Biochemist: The target is a restriction endonuclease from the Terrabacteria group: MRVGEAVETSTAAGDSSEQRRVEMLMLTLLQQKLGITLAPRRLHSPDGAFIDVDGVATNNSVLVECWAHQGTAKVAQKYKLVNDAAKLQWAATWLSPRPAGLFLCVSDEAAVKHLRGTSWQGAAIRQMGVCLEVVQLQDDDVLALVEAQRRQFR

The starting minibinder is: SFAAENRAFALELFQNKELDKYYDKVDIEDDEVLEKAWGSFLGLTAKELKEKFKKLVEWVIELKNQ

Backbone model:
Amino acid sequence: MRVGEAVETSTAAGDSSEQRRVEMLMLTLLQQKLGITLAPRRLHSPDGAFIDVDGVATNNSVLVECWAHQGTAKVAQKYKLVNDAAKLQWAATWLSPRPAGLFLCVSDEAAVKHLRGTSWQGAAIRQMGVCLEVVQLQDDDVLALVEAQRRQFR
Amino acid sequence: SFAAENRAFALELFQNKELDKYYDKVDIEDDEVLEKAWGSFLGLTAKELKEKFKKLVEWVIELKNQ
Repeated sequence: MRVGEAVETSTAAGDSSEQRRVEMLMLTLLQQKLGITLAPRRLHSPDGAFIDVDGVATNNSVLVECWAHQGTAKVAQKYKLVNDAAKLQWAATWLSPRPAGLFLCVSDEAAVKHLRGTSWQGAAIRQMGVCLEVVQLQDDDVLALVEAQRRQFR
Repeated sequence: SFAAENRAFALELFQNKELDKYYDKVDIEDDEVLEKAWGSFLGLTAKELKEKFKKLVEWVIELKNQ
């Protein structure tokens, strides 16, 4: 029953373009808040592996993973947050000098509220030494992100 | 080994572009169904997926403390 040429809209690059735009804006807001320059960067481990990190300070002193999301996290997204935190701390274990700060940067407190209490995910992220940063988007960007999230809904 | 297995799993998670497709989906019908579909992408049951993530966290914390 497969329609060979049919493509799910969730697989189209355009469906996530607002999320990518807003994540770039969030990185800009965070660099202004911290007084540093942050840029996307591929980091190479000593044994030849690599990871892509959303925001890296010029001397690797700060590592950031961004998640543009309004509203509460769903099950898969809760695993995403643990994954991103582990990714940052793993990189920190082989970067020299060791990064001074590891951040998950989100656009809404609601998206990380499950991490503020006693959940296993919250405890894990704190024990991995990863801080949560919430940046406030302007109303128009919030609306655009919410609209994009609704269109990704499936 | 524990370390080798966790490193392999970590890299699969950190580098897997197909996994990124699933993070943005919203499951309003059944979180268990979504978790099973996500786990099956990695060749794991939902229970195995959760256990592997907890072991990954333990491994990273061990590395942090070394």

Structural biologist: All structures and shifts in binding here come from computation, not measurement.

Biochemist: What does F14I + L34M do, in the binder's first and third helices?

Structural biologist: It is predicted to impair binding. Binder F14 nestles among target I51, N83, A86, K87 and W90, whereas isoleucine reaches only K87. M34 keeps leucine's contact with target A76 and adds V75 and Y79. Losing the broad aromatic ring is the likelier cause, though neither swap is isolated.

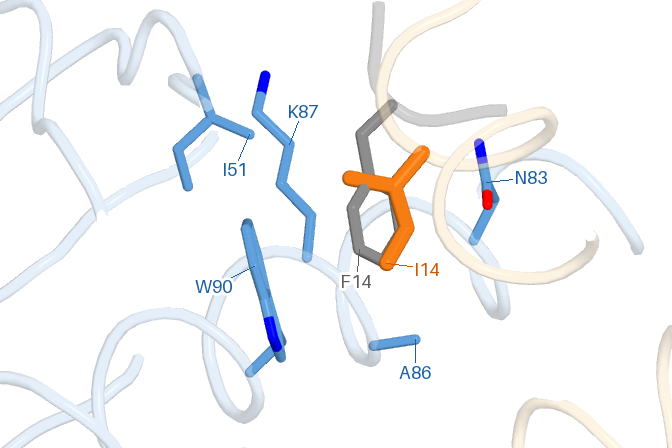
F14I beside target I51, N83, A86, K87 and W90, with the old side chain gray, the new one orange and target residues blue. Throughout, dashed lines are the polar contacts of just the one model drawn; the discussion ignores those that don't recur across predictions.

Biochemist: And L34V alone?

Structural biologist: That is predicted to be neutral, so the starting design remains the incumbent. Leucine rests against target A76 and valine against V75, apparently an even trade of small hydrophobic contacts.

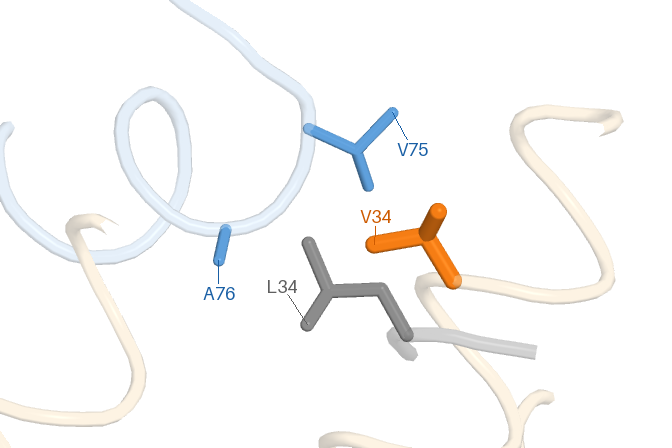
L34V with target V75 and A76.

Biochemist: How about K21D, in the second helix?

Structural biologist: It is predicted to improve binding and becomes the incumbent. Neither side chain holds a lasting contact with the target. Binder K64 gains a backbone hydrogen bond to target R98, but that also appears with the neutral L34V, so the contacts leave this gain unexplained.

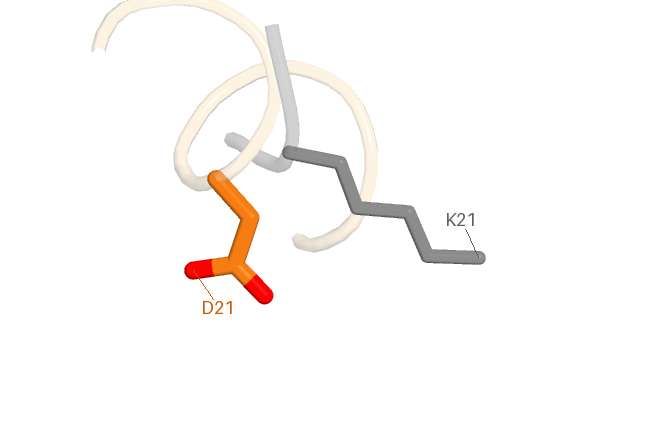
K21D, with no target residue near enough to draw.

Biochemist: What happens with K50V, in the fourth helix?

Structural biologist: The variant is inferior by the score. Lysine lies against target W120, while valine only grazes Y79. Binder L56 and V57 also lose target A86 and A124, respectively, although other contacts form. Lysine's long hydrocarbon stem may supply reach that valine lacks.

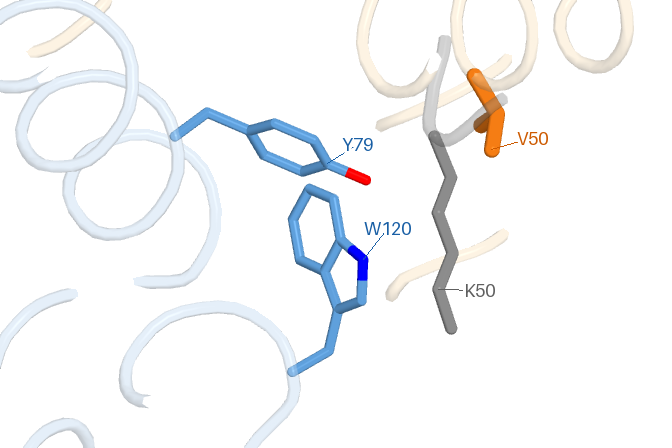
K50V with target Y79 and W120.

Biochemist: And L34D + I61V, in the third and fourth helices?

Structural biologist: Together they are predicted to be beneficial, and both carry forward. In the incumbent, L34 merely skims target K74, V75 and A76; aspartate hydrogen-bonds to the backbone of V75 and A76. A carboxylate suits the exposed amides at the start of a helix. Binder E29 also gains a salt bridge to target K74. V61 retains isoleucine's contacts with target Q127 and M128, so aspartate looks more influential, but the credit belongs to the pair.

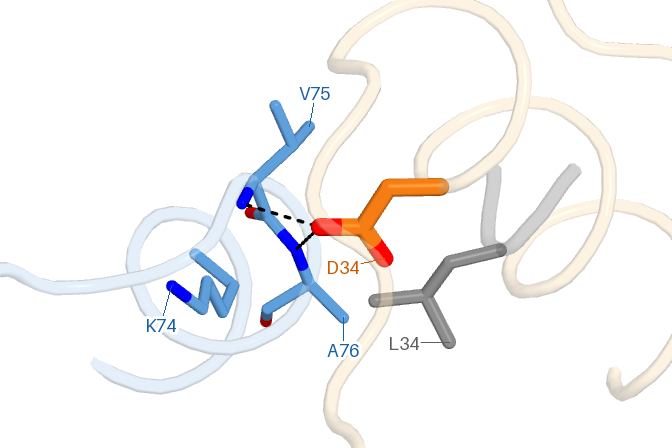
L34D with target K74, V75 and A76.

Biochemist: What about E29N, in the loop before the third helix?

Structural biologist: It is predicted to be harmless, without displacing the incumbent. The salt bridge to target K74 becomes a hydrogen bond, suggesting an uncharged polar partner suffices.

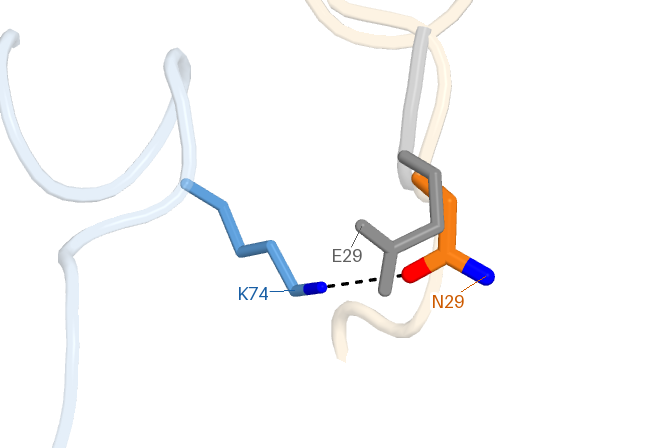
E29N with target K74.

Biochemist: How does I28G + K64I fare, in that loop and the fourth helix?

Structural biologist: It is less likely to bind, by the model. I64 still meets target Q89 and M128, but lacks K64's backbone hydrogen bond to R98. Binder position 28 only brushes target K74 either way, yet neighboring E29 loses its salt bridge. Glycine may loosen the loop, though either swap could be responsible.

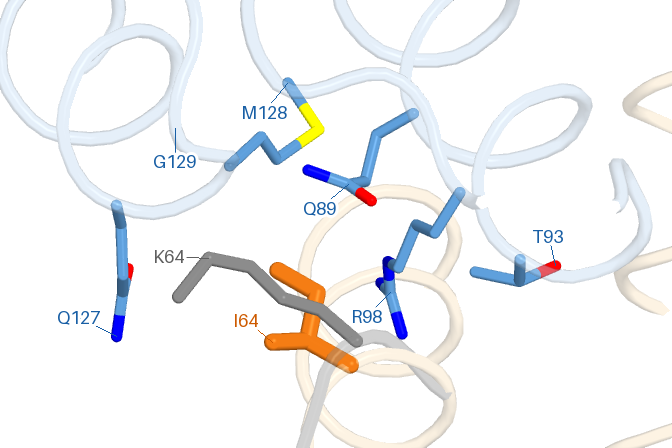
K64I with target Q89, R98, M128 and their neighbors.

Biochemist: And K25T + D34Y, in the second and third helices?

Structural biologist: This pair is predicted to be deleterious. Tyrosine leans on target V75, A76 and Y79, giving up aspartate's hydrogen bonds to the backbone. Binder position 25 stays at the fringe of target Q152 and F153. That suggests those bonds matter more than bulk, although K25T may contribute.

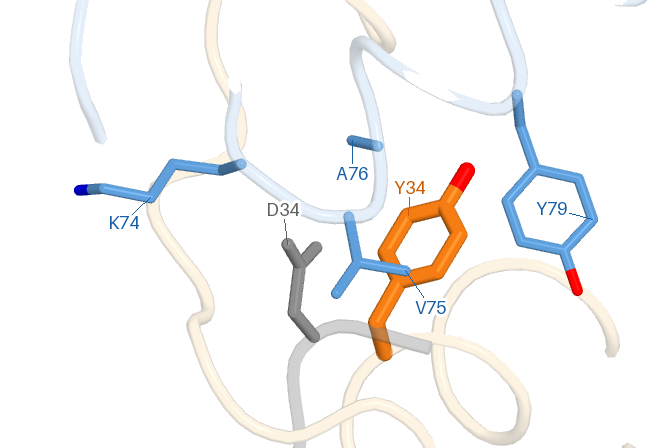
D34Y with target K74, V75, A76 and Y79.

Biochemist: What does W38L do, in the third helix?

Structural biologist: It is predicted to be helpful and joins the incumbent. Both side chains contact target A76 and Y79. Binder Y23 gains a hydrogen bond to target N83, and binder D27 a salt bridge to target K74, while some contacts with target Q77 and N83 disappear. The smaller leucine may let its neighbors settle more favorably.

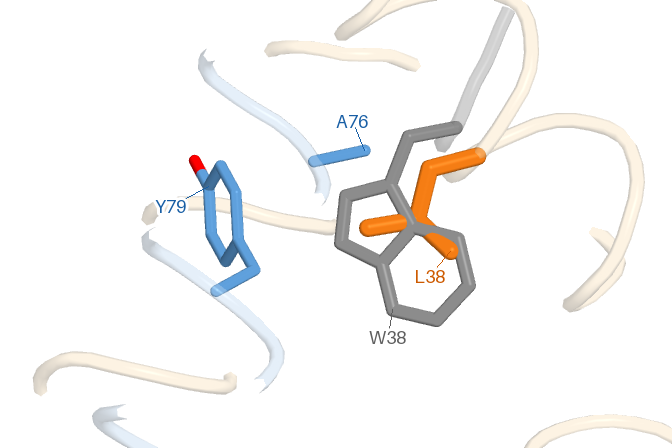
W38L with target A76 and Y79.

Biochemist: And V60S, in the fourth helix?

Structural biologist: Predicted binding is essentially unchanged, so valine stays. It sits against target A86, Q89 and M128; serine keeps M128 and hydrogen-bonds to Q89. Those polar interactions may offset the hydrophobic contact lost here and nearby.

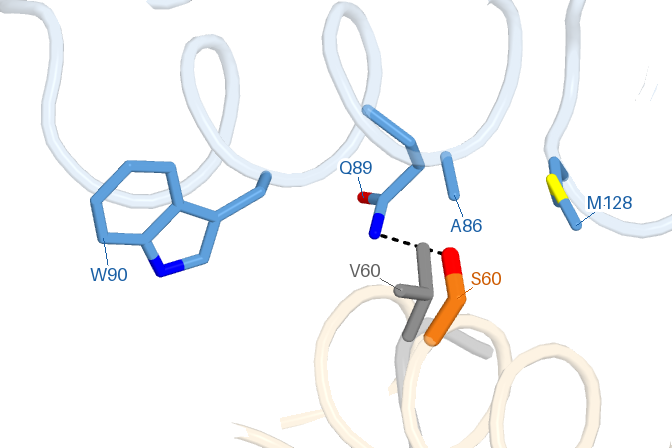
V60S with target A86, Q89, W90 and M128.

Biochemist: What about L49D, in the same helix?

Structural biologist: It is predicted to impair binding severely. Leucine lies against target Y79, whereas aspartate finds no stable partner. Binder E35 also loses its hold on Y79, and binder D24 its salt bridge to target R20. A charge is probably poorly tolerated beside this aromatic surface.

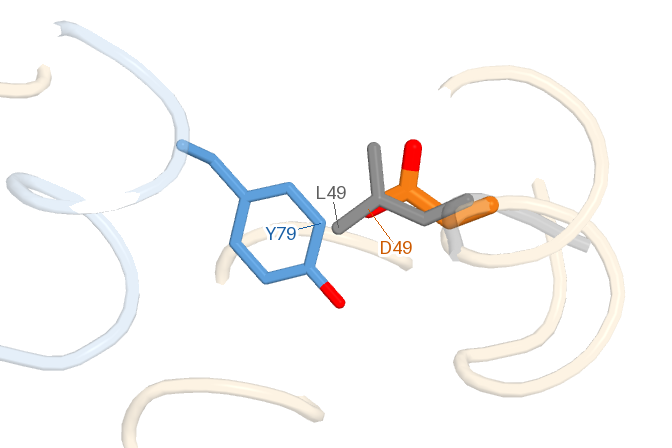
L49D with target Y79.

Biochemist: How does I28D + V57Y compare, in the loop and fourth helix?

Structural biologist: By the score, it is inferior. Binder V57 fits against target A124 and M128; tyrosine leaves A124, reaches V82 and W120, and hydrogen-bonds to N83. Aspartate gives up isoleucine's contact with target R154, and binder D27 and L49 lose target K74 and Y79 interactions, respectively. Crowding by tyrosine or extra charge in the acidic loop could outweigh the new contacts.

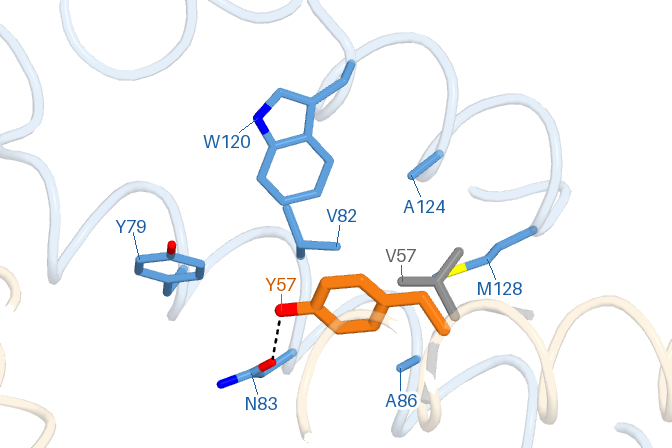
V57Y with target V82, N83, W120, A124, M128 and their neighbors.

Biochemist: And Q15R, in the first helix?

Structural biologist: It is predicted to be neutral and is not kept. Both residues hydrogen-bond to the backbone of target F50. Arginine also rests against that residue, to no evident advantage.

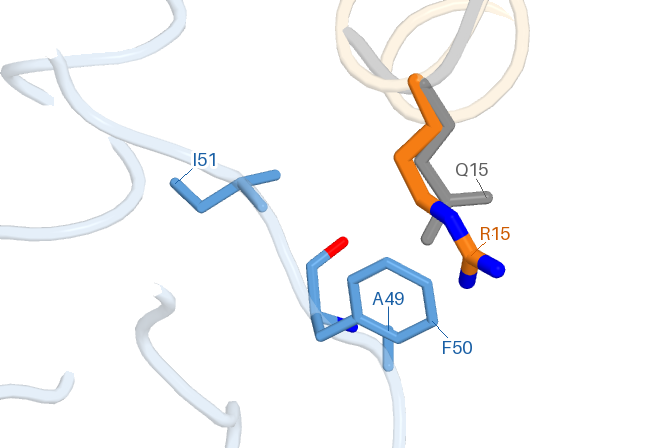
Q15R with target A49, F50 and I51.

Biochemist: What comes of E35K, in the third helix?

Structural biologist: The charge reversal is predicted to be harmless, and the incumbent stands. Glutamate contacts and hydrogen-bonds to target Y79, while lysine only skirts V75 and Y79. New contacts from binder Y23 and V26 to target Q77 may compensate.

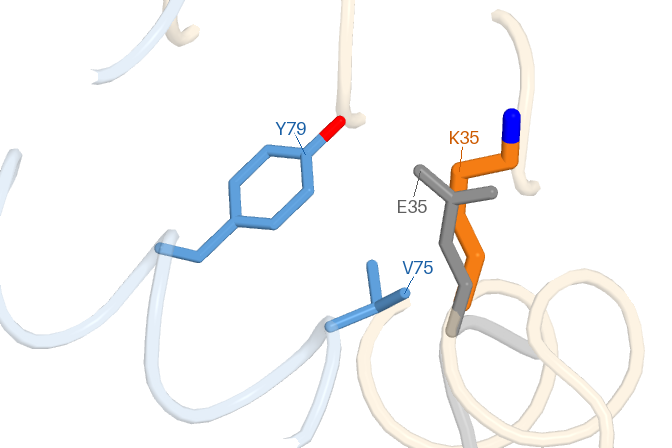
E35K with target V75 and Y79.

Biochemist: And Q15R + V26I, which adds a loop swap?

Structural biologist: The variant is about level by the score, so neither swap carries forward. Arginine again keeps the bond to target F50's backbone. Isoleucine, like valine, makes only glancing contact around target Q77 and F153, so its extra carbon seems to offer little.

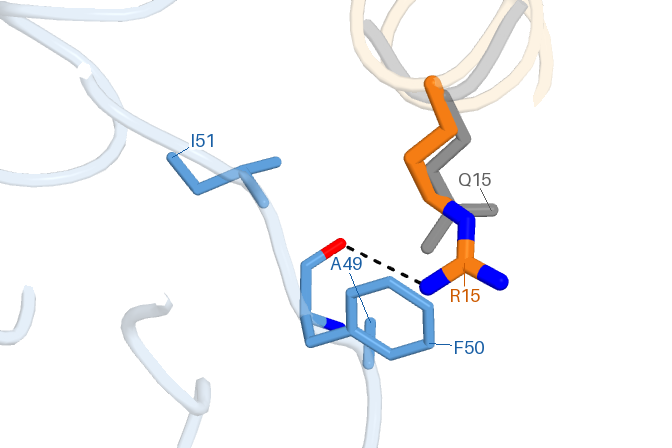
Q15R in the paired variant, with target A49, F50 and I51.

Biochemist: What about L11Q, in the first helix?

Structural biologist: It is about as likely to bind, by the model, and leucine stays. Glutamine loses leucine's contacts with target A49 and W90, while binder D24 gains a hydrogen bond to target Q19. Either that compensates or those contacts contribute little.

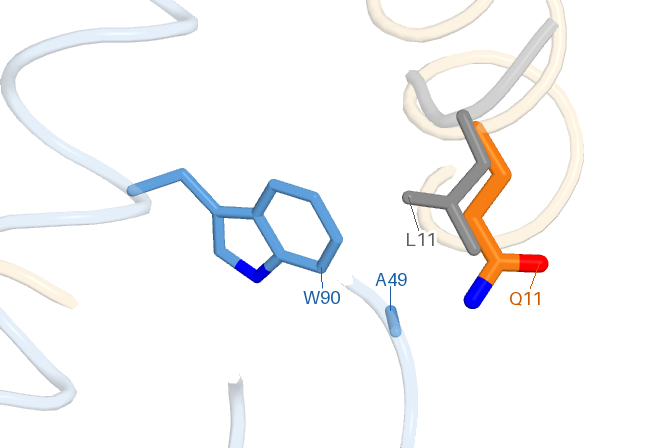
L11Q with target A49 and W90.

Biochemist: Which design is best overall?

Structural biologist: The one carrying K21D + L34D + W38L + I61V. It is far superior to the start by the score, and its interface is predicted with confidence.

Its sequence is: SFAAENRAFALELFQNKELDDYYDKVDIEDDEVDEKALGSFLGLTAKELKEKFKKLVEWVVELKNQ

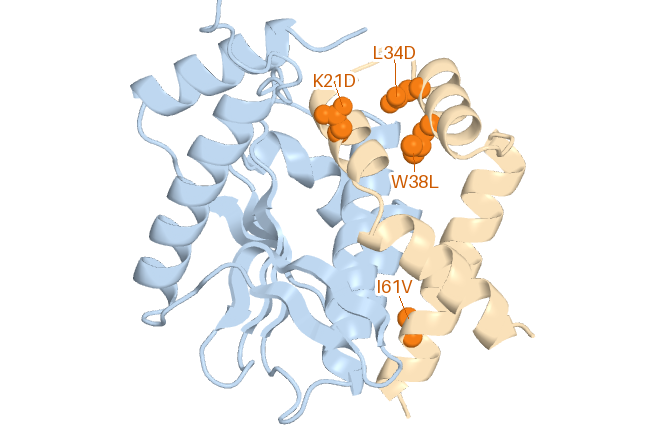
The final complex, with the target pale blue, the binder pale orange and side chains that differ from the start as orange spheres.

Biochemist: So what does this target want from a binder?

Structural biologist: The predictions favor hydrophobic coverage of the target helix bearing Y79, A86 and W90. That means leucines at binder positions 38 and 49 against Y79, and probably an aromatic ring at 14. Binder F53 and W59 also line that helix, though neither is varied. Toward target W120, A124 and M128, the favored choices are a long side chain at binder 50 and, less certainly, a compact one at 57.

Polar interactions border that surface: binder D34 meets the backbone of target V75 and A76, and binder D27 and E29 pair with target K74. Aspartate is also favored over lysine at binder 21, for unclear reasons. Binder positions 11, 15, 26, 29, 35 and 60 tolerate the swaps tried.

Above all, the predictions argue against aspartate at binder 49, and they also disfavor valine at 50. Paired swaps cast doubt on isoleucine at 14 or 64, tyrosine at 34 or 57, and glycine or aspartate at 28. Extra contacts alone do not ensure better predicted binding.